Side-chain changes in a minibinder designed against diaminopropionate ammonia-lyase

The target was diaminopropionate ammonia-lyase from Alphaproteobacteria, possibly a single domain of it.

Target sequence: MAAAATAAEVEGWTLLSDSSWPGYMDLPYRVMEGYVQLAQEVSTQIDTPPTHILLQAGVGGFAAAIAAHARRVWGATPTIVVVEPTAAPALIESIRAGALVETTGPTSAMGRLDCKTPSMIALQGLARDADLFVTISEQDAQMAVERLAGHGIATSPSGAAGLTALLANAELVPPTAQVLAFLTEGAQDD

Starting binder sequence: MKKKLKDVIEEVKDEIDDAIIDILYGLLSDDEEAEAEIDEERNLIFVYEEGSDTPTDVLKYTKK

In silico complex, binder last:
Amino acid sequence: MAAAATAAEVEGWTLLSDSSWPGYMDLPYRVMEGYVQLAQEVSTQIDTPPTHILLQAGVGGFAAAIAAHARRVWGATPTIVVVEPTAAPALIESIRAGALVETTGPTSAMGRLDCKTPSMIALQGLARDADLFVTISEQDAQMAVERLAGHGIATSPSGAAGLTALLANAELVPPTAQVLAFLTEGAQDD
Amino acid sequence: MKKKLKDVIEEVKDEIDDAIIDILYGLLSDDEEAEAEIDEERNLIFVYEEGSDTPTDVLKYTKK
């Protein structure tokens, strides 16, 4: 798992990263406990709360763990944004229904986020902790990977999906925002 | 009932938290034809592309 991404001067934002984590992030991410440990490590590296946190979600386990930790350490201060593919908006549809639902849709290039049903535990946690759920298109994801590669950052459509929401719509946050985003996969993982 | 996102913003801009209003303006800038509906029971705003029944965004808001 990526601890945080660093891309100096990318769109005028500051991203925090531990470069030792890109090799670690090539390991399959398997359990909520591992995500909680990542969250704890990131929070010790950041001196002030971020204003916004961008979290990609498939079944939602990663996003839920980070969001819960952020609420424990930073309270309500960060705006927490959960990002799903337009092809697989399982969390958004379940929130609309007020119940866990299975969605249908085409296969997404964001393969690790292409989940038609969310985890119940993640849905419950994110419905409590997150402020905004958004979708991104296949084109958004492709453009983000290419843009990040142009800055020397190798990632995958799934791995960059949280940051992609901001790259596709810069007005998602104000210019003064301090955004925390995660790059959870390298270029070869999709 | 869905209506234009710009009309929803005008209805709620003085009644809900400014952080969410700012996000709604950002969504409107990205899609001027977006539609939205409010679930006042759960304090949620659902945003849609014009004519779509599948939300593209969900926002949880706090009343002022």
């Amino acid at each position: 798992m990526a601890a945080a991404a660093t891309a100096a001067e990318v769109e005028g934002w500051t991203l925090l990263s531990d470069s030792s984590w890109p090799g670690y992030m090539d390991l399959p991410y398997r359990v909520m406990e591992g995500y909680v440990q990542l969250a704890q490590e990131v929070s010790t590296q950041i001196d002030t709360p971020p204003t916004h946190i961008l979290l990609q979600a498939g079944v939602g386990g990663f996003a839920a763990a980070i969001a819960a930790h952020a609420r424990r350490v930073w309270g309500a201060t960060p705006t927490i944004v959960v990002v799903e593919p337009t092809a697989a908006p399982a969390l958004i549809e379940s929130i609309r229904a007020g119940a866990l639902v299975e969605t249908t849709g085409p296969t997404s290039a964001m393969g690790r986020l292409d989940c038609k049903t969310p985890s119940m535990i993640a849905l419950q946690g994110l419905a409590r902790d997150a402020d905004l759920f958004v979708t991104i298109s296949e084109q958004d994801a492709q453009m983000a990977v290419e843009r990040l590669a142009g800055h020397g950052i190798a990632t995958s459509p799934s791995g960059a999906a949280g940051l992609t929401a901001l790259l596709a719509n810069a007005e998602l946050v104000p210019p003064t925002a301090q955004v925390l985003a995660f790059l959870t996969e390298g270029a070869q993982d999709d | 009932m869905k209506k234009k996102l710009k009309d929803v913003i005008e209805e709620v801009k003085d009644e809900i938290d400014d952080a969410i209003i700012d996000i709604l303006y950002g969504l409107l800038s990205d899609d001027e034809e977006a539609e939205a509906e409010i679930d006042e029971e759960r304090n949620l705003i659902f945003v849609y592309e014009e004519g779509s029944d599948t939300p593209t965004d969900v926002l949880k808001y706090t009343k002022k």

All structures were computed, and every statement about binding is a prediction drawn from a modeled interface, not a measurement.

Design 1 introduced p.Ala19Pro into the binder's second helix and was predicted to improve binding. Ala19 had no consistent contact with the target, whereas the proline grazed target Thr79. So light a touch hardly explains the gain, and proline's restriction of the local backbone may have mattered more. This design became the running best.

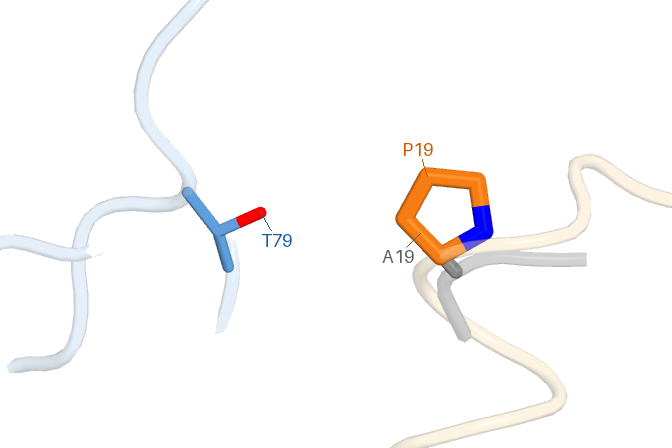
The p.Ala19Pro change beside target Thr79, with the old side chain in gray, the new one in orange and target residues in blue. Dashes in these pictures mark polar contacts in a single prediction; some don't hold up in repeat predictions, and the text doesn't count them.

Design 2, p.Leu27Met/p.Thr54His/p.Pro55Glu, came out far behind the running best in the prediction. In a binder loop, Pro55 had rested against target Ile92 and Arg96. Glutamate kept both contacts and formed a salt bridge with Arg96, but also brought its negative charge close to target Glu93, which may have offset the benefit. His54 and Met27 made only light contacts. Elsewhere, binder Tyr48 gained a hydrogen bond to target Arg96, and binder Asp30 left target Asn169.

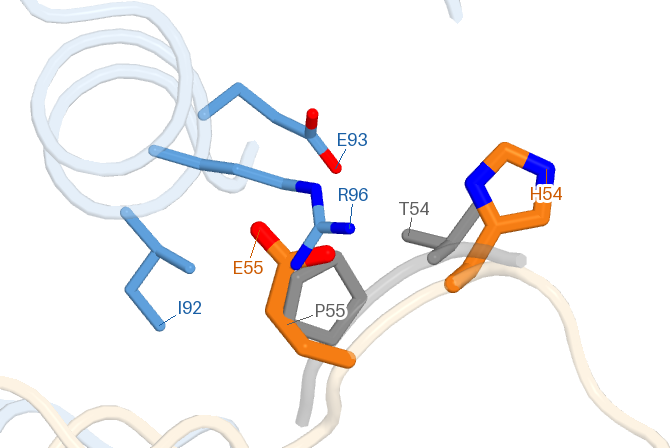
The p.Pro55Glu and p.Thr54His changes with target Ile92, Glu93 and Arg96.

For design 3, p.Gly26Thr/p.Ser29Tyr/p.Pro55Tyr, predicted affinity fell sharply. The binder could not be placed on the target with confidence, so its new contacts were unknown. All three changes enlarged residues that had faced the target, Gly26 and Ser29 near its Glu171 and Pro55 against its Ile92 and Arg96. Crowding was therefore a possible cause.

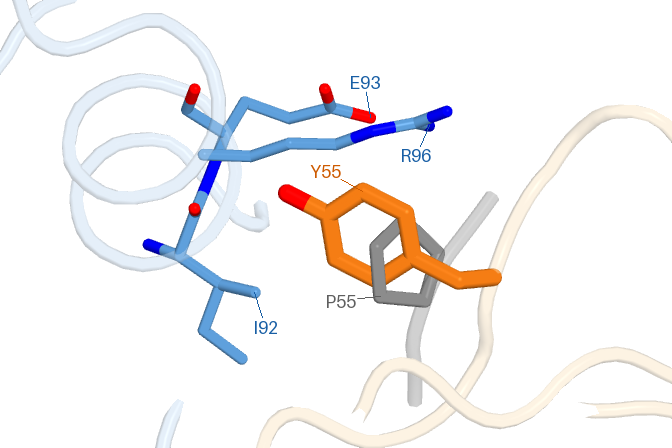
The p.Pro55Tyr change with target Ile92, Glu93 and Arg96.

Design 4 combined p.Arg42Glu/p.Pro55Asn/p.Asp57His and gave a large predicted loss, again without a reliable bound arrangement. In the running best, binder Arg42 donated hydrogen bonds to the backbone of target Ile95 and Arg96, which a glutamate side chain cannot ordinarily do. Pro55 and Asp57, the latter lying against target Val134, were replaced at the same time, so the responsible change could not be identified.

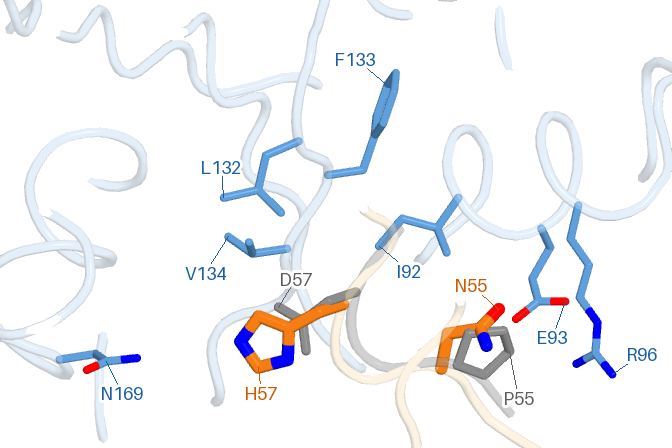
The p.Pro55Asn and p.Asp57His changes with target Ile92, Glu93, Arg96, Val134 and nearby residues.

With p.Gly26Ala/p.Asp30His/p.Arg42Leu, design 5 was expected to be a much weaker binder. On the binder's helix, Ala26 settled against target Glu171, and His30 lay against target Asn169 as the aspartate had. Leu42, however, made no lasting contact. The disappearance of the arginine's hydrogen bonds to the target backbone was the most visible cost, although it was not tested alone.

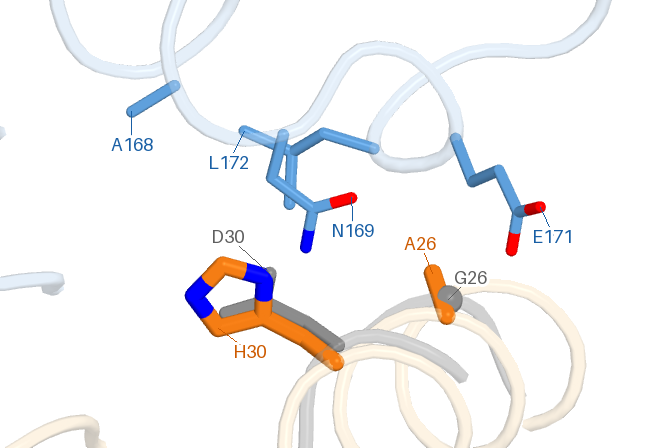
The p.Gly26Ala and p.Asp30His changes with target Ala168, Asn169, Glu171 and Leu172.

Design 6 carried only p.Ser29Ala, and predicted binding was essentially unchanged. The serine had formed a hydrogen bond with target Glu171, and the alanine simply rested against that residue. The bond apparently contributed little, as is common where water can take a partner's place. Ser29 was retained, and design 1 remained the running best.

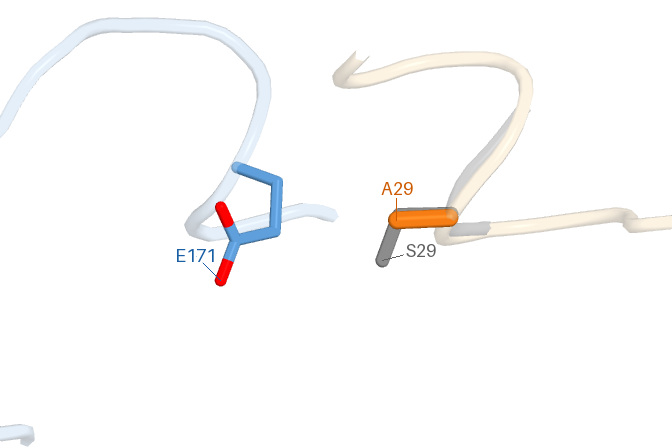
The p.Ser29Ala change beside target Glu171.

The changes in design 7, p.Ile20Pro/p.Leu27Glu/p.Phe46Tyr, were predicted to impair binding. Binder Ile20 had brushed target Asp131, and binder Leu27 had brushed target Asn169 and Leu172; neither replacement kept a stable contact. Tyr46 lay against target Arg96 much as the phenylalanine had. Binder Tyr48 and Thr54 gained hydrogen bonds to target Arg96 and Glu93, respectively, but binder Asp30 lost its contact with Asn169. A second proline directly after Pro19 may also have strained the helix.

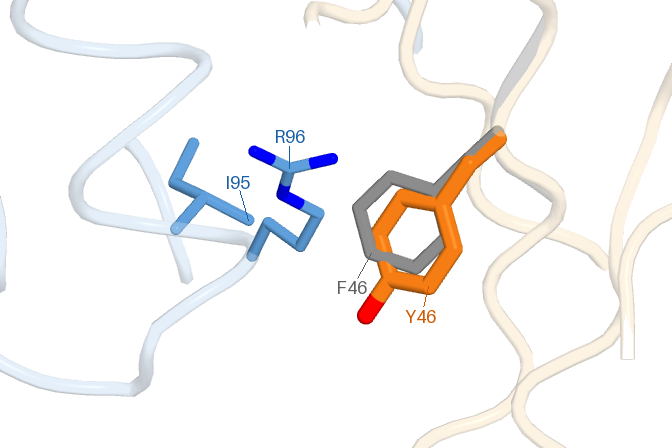
The p.Phe46Tyr change with target Ile95 and Arg96.

Design 8, p.Ile23Val/p.Asp30Glu/p.Leu59Ala, came out ahead in the prediction. Two hydrophobic binder residues facing target Leu132 became smaller: Val23 kept the contact, while Ala59 only skimmed Leu132 and the adjacent Asp131. The longer Glu30 added a hydrogen bond to target Asn169, and the backbone of binder Gly26 formed another with the same residue. Less bulk around Leu132 may have let the helix sit more favorably, though no single change could be credited. All three were carried forward in the new running best.

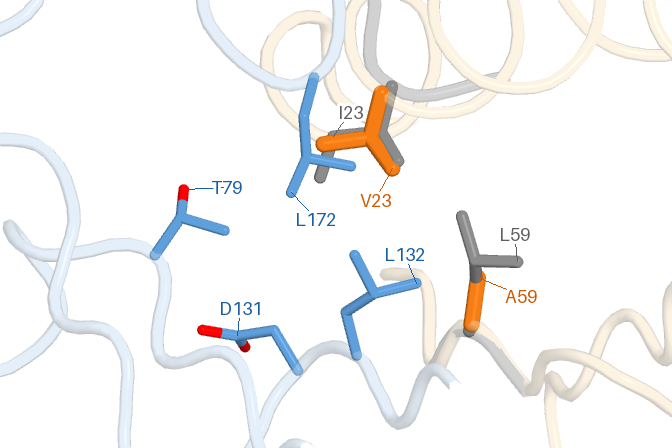
The p.Ile23Val and p.Leu59Ala changes with target Thr79, Asp131, Leu132 and Leu172.

A large predicted loss followed p.Arg42Asn/p.Leu44Val/p.Phe46Leu in design 9. Asn42 merely brushed target Ile95 and no longer bonded to the target backbone, presumably because it was too short. On the binder's second strand, Val44 kept a faint contact with Ile95, and Leu46 still met target Arg96, though without an aromatic face to offer it. New contacts from binder Ile20 to target Asp131 and from binder Lys60 to the backbone of target Ala130 did not compensate.

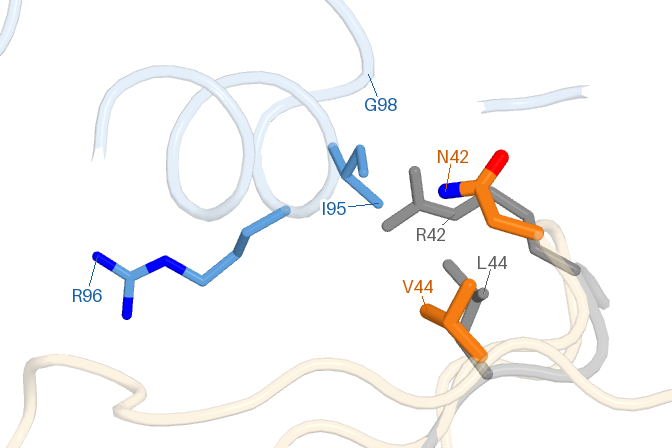
The p.Arg42Asn and p.Leu44Val changes with target Ile95, Arg96 and Gly98.

Design 10 introduced p.Ile20Arg/p.Gly26Arg/p.Val58Ile and was predicted to impair binding severely. Arg20 formed a salt bridge with target Asp131. Arg26 reached target Glu171 and Pro174 and bonded to the Glu171 backbone, in place of the glycine's bond to Asn169. Ile58 kept the valine's contacts with target Ile92 and Phe133 and extended to Ile95. These mostly richer contacts did not explain the result, although the larger side chains may have been hard to accommodate.

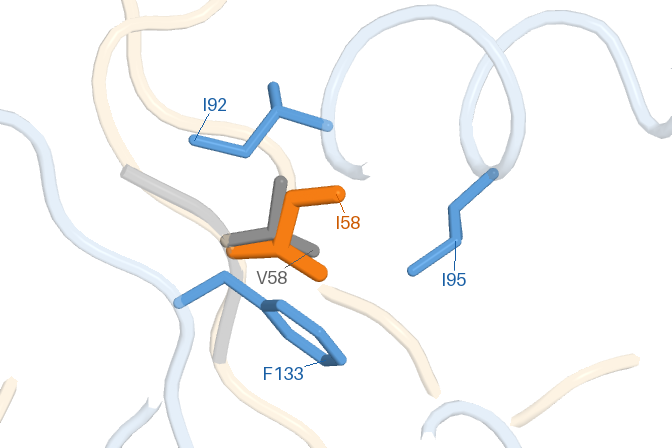
The p.Val58Ile change with target Ile92, Ile95 and Phe133.

In design 11, p.Pro19Leu/p.Glu30Asn/p.Pro55Ser, predicted affinity dropped steeply. Leu19 touched target Thr79 as lightly as the proline had, and Asn30 stayed against target Asn169 without the hydrogen bond. Ser55 made a backbone hydrogen bond to target Glu93 but gave up the contacts with Ile92 and Arg96. Both replaced prolines had also constrained the binder's backbone, so lost rigidity may have added to the lost packing.

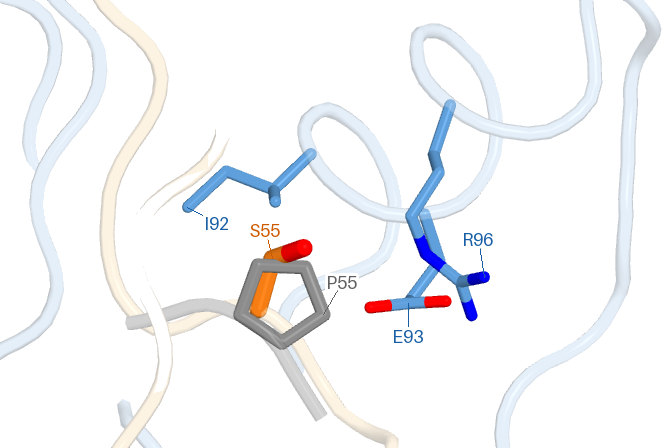
The p.Pro55Ser change with target Ile92, Glu93 and Arg96.

Design 12, p.Asp17Asn/p.Glu30Ser/p.Thr56Ser, yielded a predicted gain. Binder position 17, in a loop, made no regular target contact with either side chain. Ser30 gave up the hydrogen bond to target Asn169 and only grazed it, suggesting that this bond was dispensable. On the binder's third strand, Ser56 preserved the threonine's backbone hydrogen bonds with target Thr135. The contacts did not account for the gain, though removing two negative charges may have suited a site bearing several acidic residues. This design became the running best.

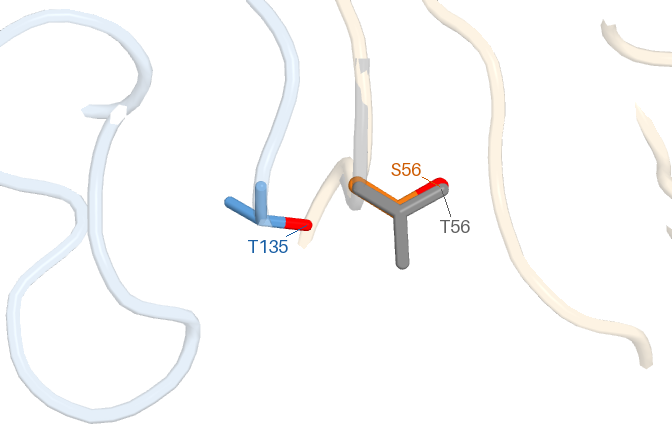
The p.Thr56Ser change beside target Thr135.

Design 13 contained p.Phe46Tyr/p.Asp53Gln/p.Asp57Gln and fell far behind in the prediction. Tyr46 still lay against target Arg96, Gln53 kept the backbone hydrogen bond to it, and Gln57 remained against target Val134, so the contacts offered no explanation. Removing acidic residues was evidently not helpful everywhere, and the charge of binder Asp53 may have complemented the nearby Arg96.

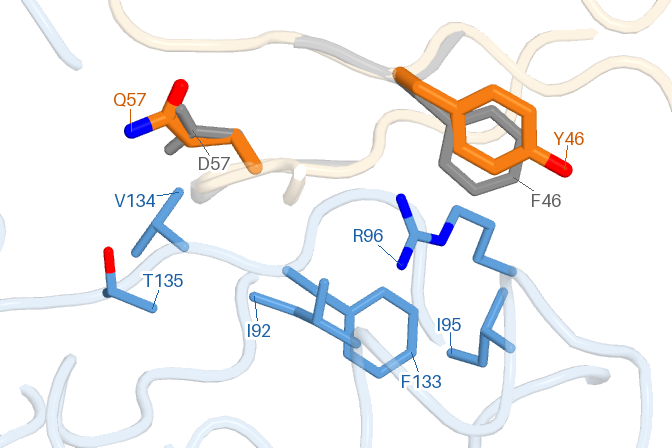
The p.Asp57Gln and p.Phe46Tyr changes with target Ile92, Ile95, Arg96 and Phe133 to Thr135.

Design 14, p.Phe46Tyr/p.Tyr48Ile/p.Ser56Tyr, was expected to bind far more weakly. Tyr56 lost the backbone bonds to target Thr135 and made only glancing contacts with target Thr86, Ile92 and Phe133 to Thr135. Binder Asp57 bonded to the Thr135 backbone instead, while binder Pro55 and Val58 left target Ile92. At target Arg96, Tyr46 stayed in place, but Ile48 made no contact and binder Asp53 lost its bond. The pattern suggested that the bulky ring at position 56 had displaced the strand and its preceding loop.

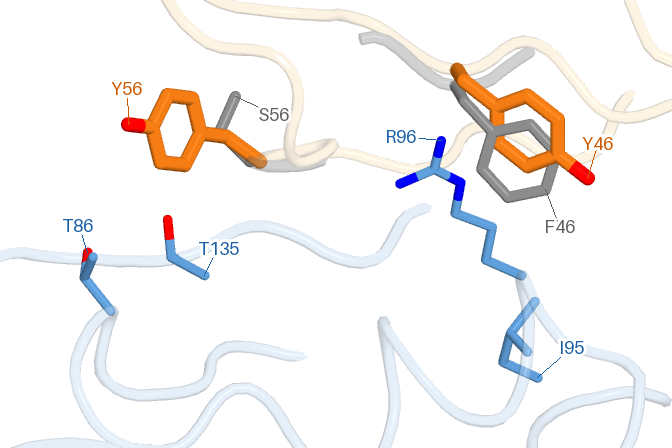
The p.Ser56Tyr and p.Phe46Tyr changes with target Thr86, Ile95, Arg96 and Thr135.

The single change in design 15, p.Ala59Ile, produced a large predicted loss. Isoleucine pressed against target Leu132, which the alanine had only skimmed, while binder Ser29, by then resting against target Glu171, lost that contact. Extra bulk on the strand may have shifted the binder's helix away from the target. This reading agreed with design 8, in which the original leucine had been shortened.

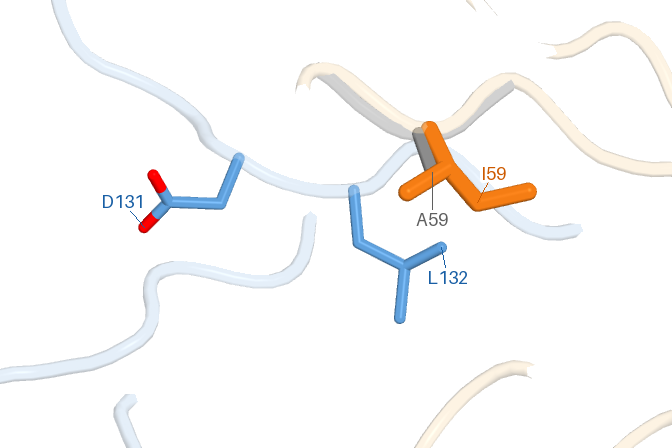
The p.Ala59Ile change with target Asp131 and Leu132.

For design 16, p.Gly26Asn/p.Val58Thr/p.Lys60Asn, predicted affinity fell markedly. Asn26 met target Glu171 but lost the backbone bond to Asn169, and binder Ser29 left Glu171. Thr58 remained paired with target Phe133 but no longer contacted Ile92, consistent with a polar group being ill suited to that hydrophobic spot. Asn60 kept the pairing with target Asp131, but its other bonds went to the backbone of target Ala127 and Ala130, where the lysine had reached Ala127 and Arg128.

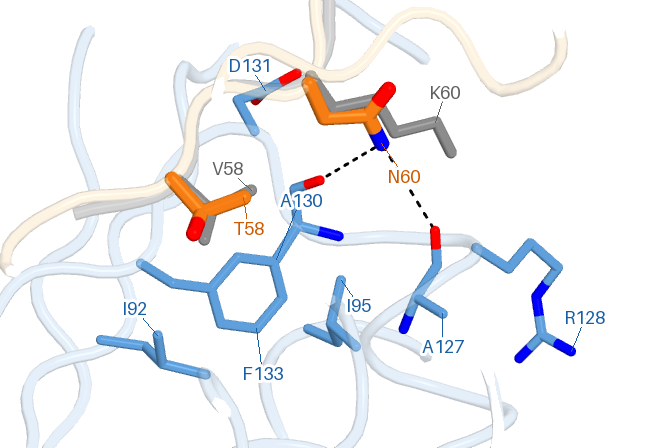
The p.Lys60Asn and p.Val58Thr changes with target Ile92, Ile95, Ala127, Arg128, Ala130, Asp131 and Phe133.

Design 17 made one change, p.Val23Lys, and was expected to be a much weaker binder. Lysine still lay against target Leu132, but it brought a long, charged side chain to a hydrophobic contact. Binder Gly26 lost its bond to target Asn169 and binder Ser29 its contact with target Glu171, suggesting that the helix had been pushed aside. A new contact between binder Phe46 and target Ile95 did not make up for this.

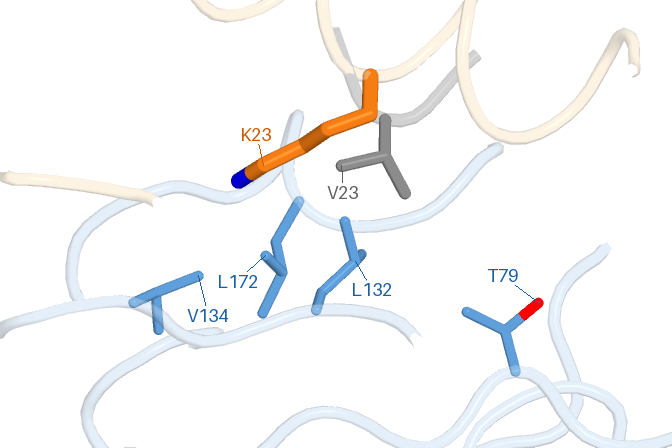
The p.Val23Lys change with target Thr79, Leu132, Val134 and Leu172.

Design 18, p.Ser30Leu/p.Ser56Ile/p.Asp57Asn, came out far behind in the prediction. Leu30 made fuller contact with target Asn169, while the neighboring binder Ser29 lost target Glu171. Ile56 kept the backbone bonds to target Thr135, and Asn57 stayed against target Val134. The contacts explained little, but the loss of the hydroxyl at position 56 or the charge at position 57 may have contributed.

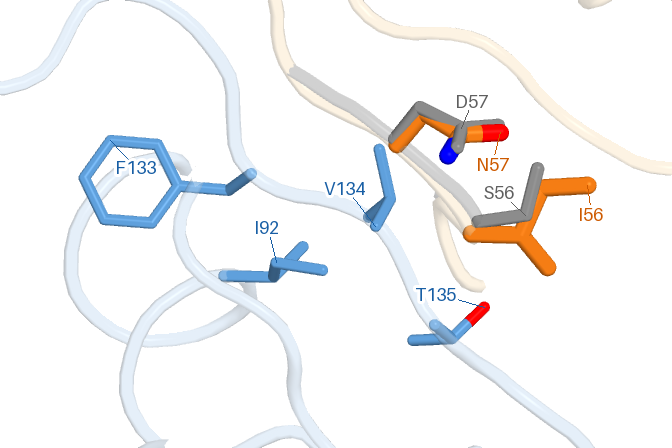
The p.Ser56Ile and p.Asp57Asn changes with target Ile92, Phe133, Val134 and Thr135.

Design 12 was the best overall. It differed from the start by p.Asp17Asn/p.Ala19Pro/p.Ile23Val/p.Asp30Ser/p.Thr56Ser/p.Leu59Ala, had a confidently modeled interface and was predicted to be a far stronger binder.

Best binder sequence: MKKKLKDVIEEVKDEINDPIIDVLYGLLSSDEEAEAEIDEERNLIFVYEEGSDTPSDVAKYTKK

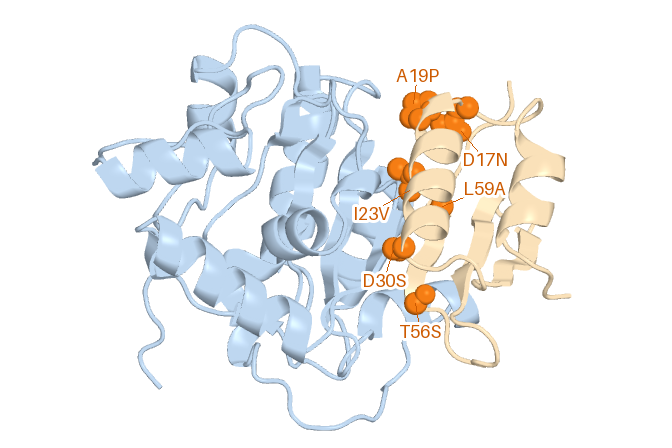
The final complex, with the target in pale blue, the binder in pale orange and side chains that differ from the start as orange spheres.

Taken together, the predictions favored a binder strand paired through the backbone of positions 56, 58 and 60 with target Thr135, Phe133 and Asp131. This strand fared best with a small hydroxyl-bearing residue at 56, aspartate at 57, valine at 58 against target Ile92 and Phe133, and lysine at 60 reaching the backbone of target Ala127 and Arg128. Around target Ile92, Ile95 and Arg96, the favored binder residues were Arg42 as a hydrogen-bond donor, Phe46 and Pro55 for packing, and Asp53. Every design that replaced one of these four lost ground in the prediction, although always with other changes present.

On the helix side, the predictions favored proline at binder position 19, compact nonpolar residues at 23 and 59 beside target Leu132, and glycine at 26 near target Asn169. Small residues sufficed at 29 and 30, where side-chain hydrogen bonds appeared optional. The clearest things to avoid, each supported by a single change, were lysine at 23 and the added bulk of isoleucine at 59. Extra salt bridges or contacts from larger side chains did not by themselves signal better predicted binding.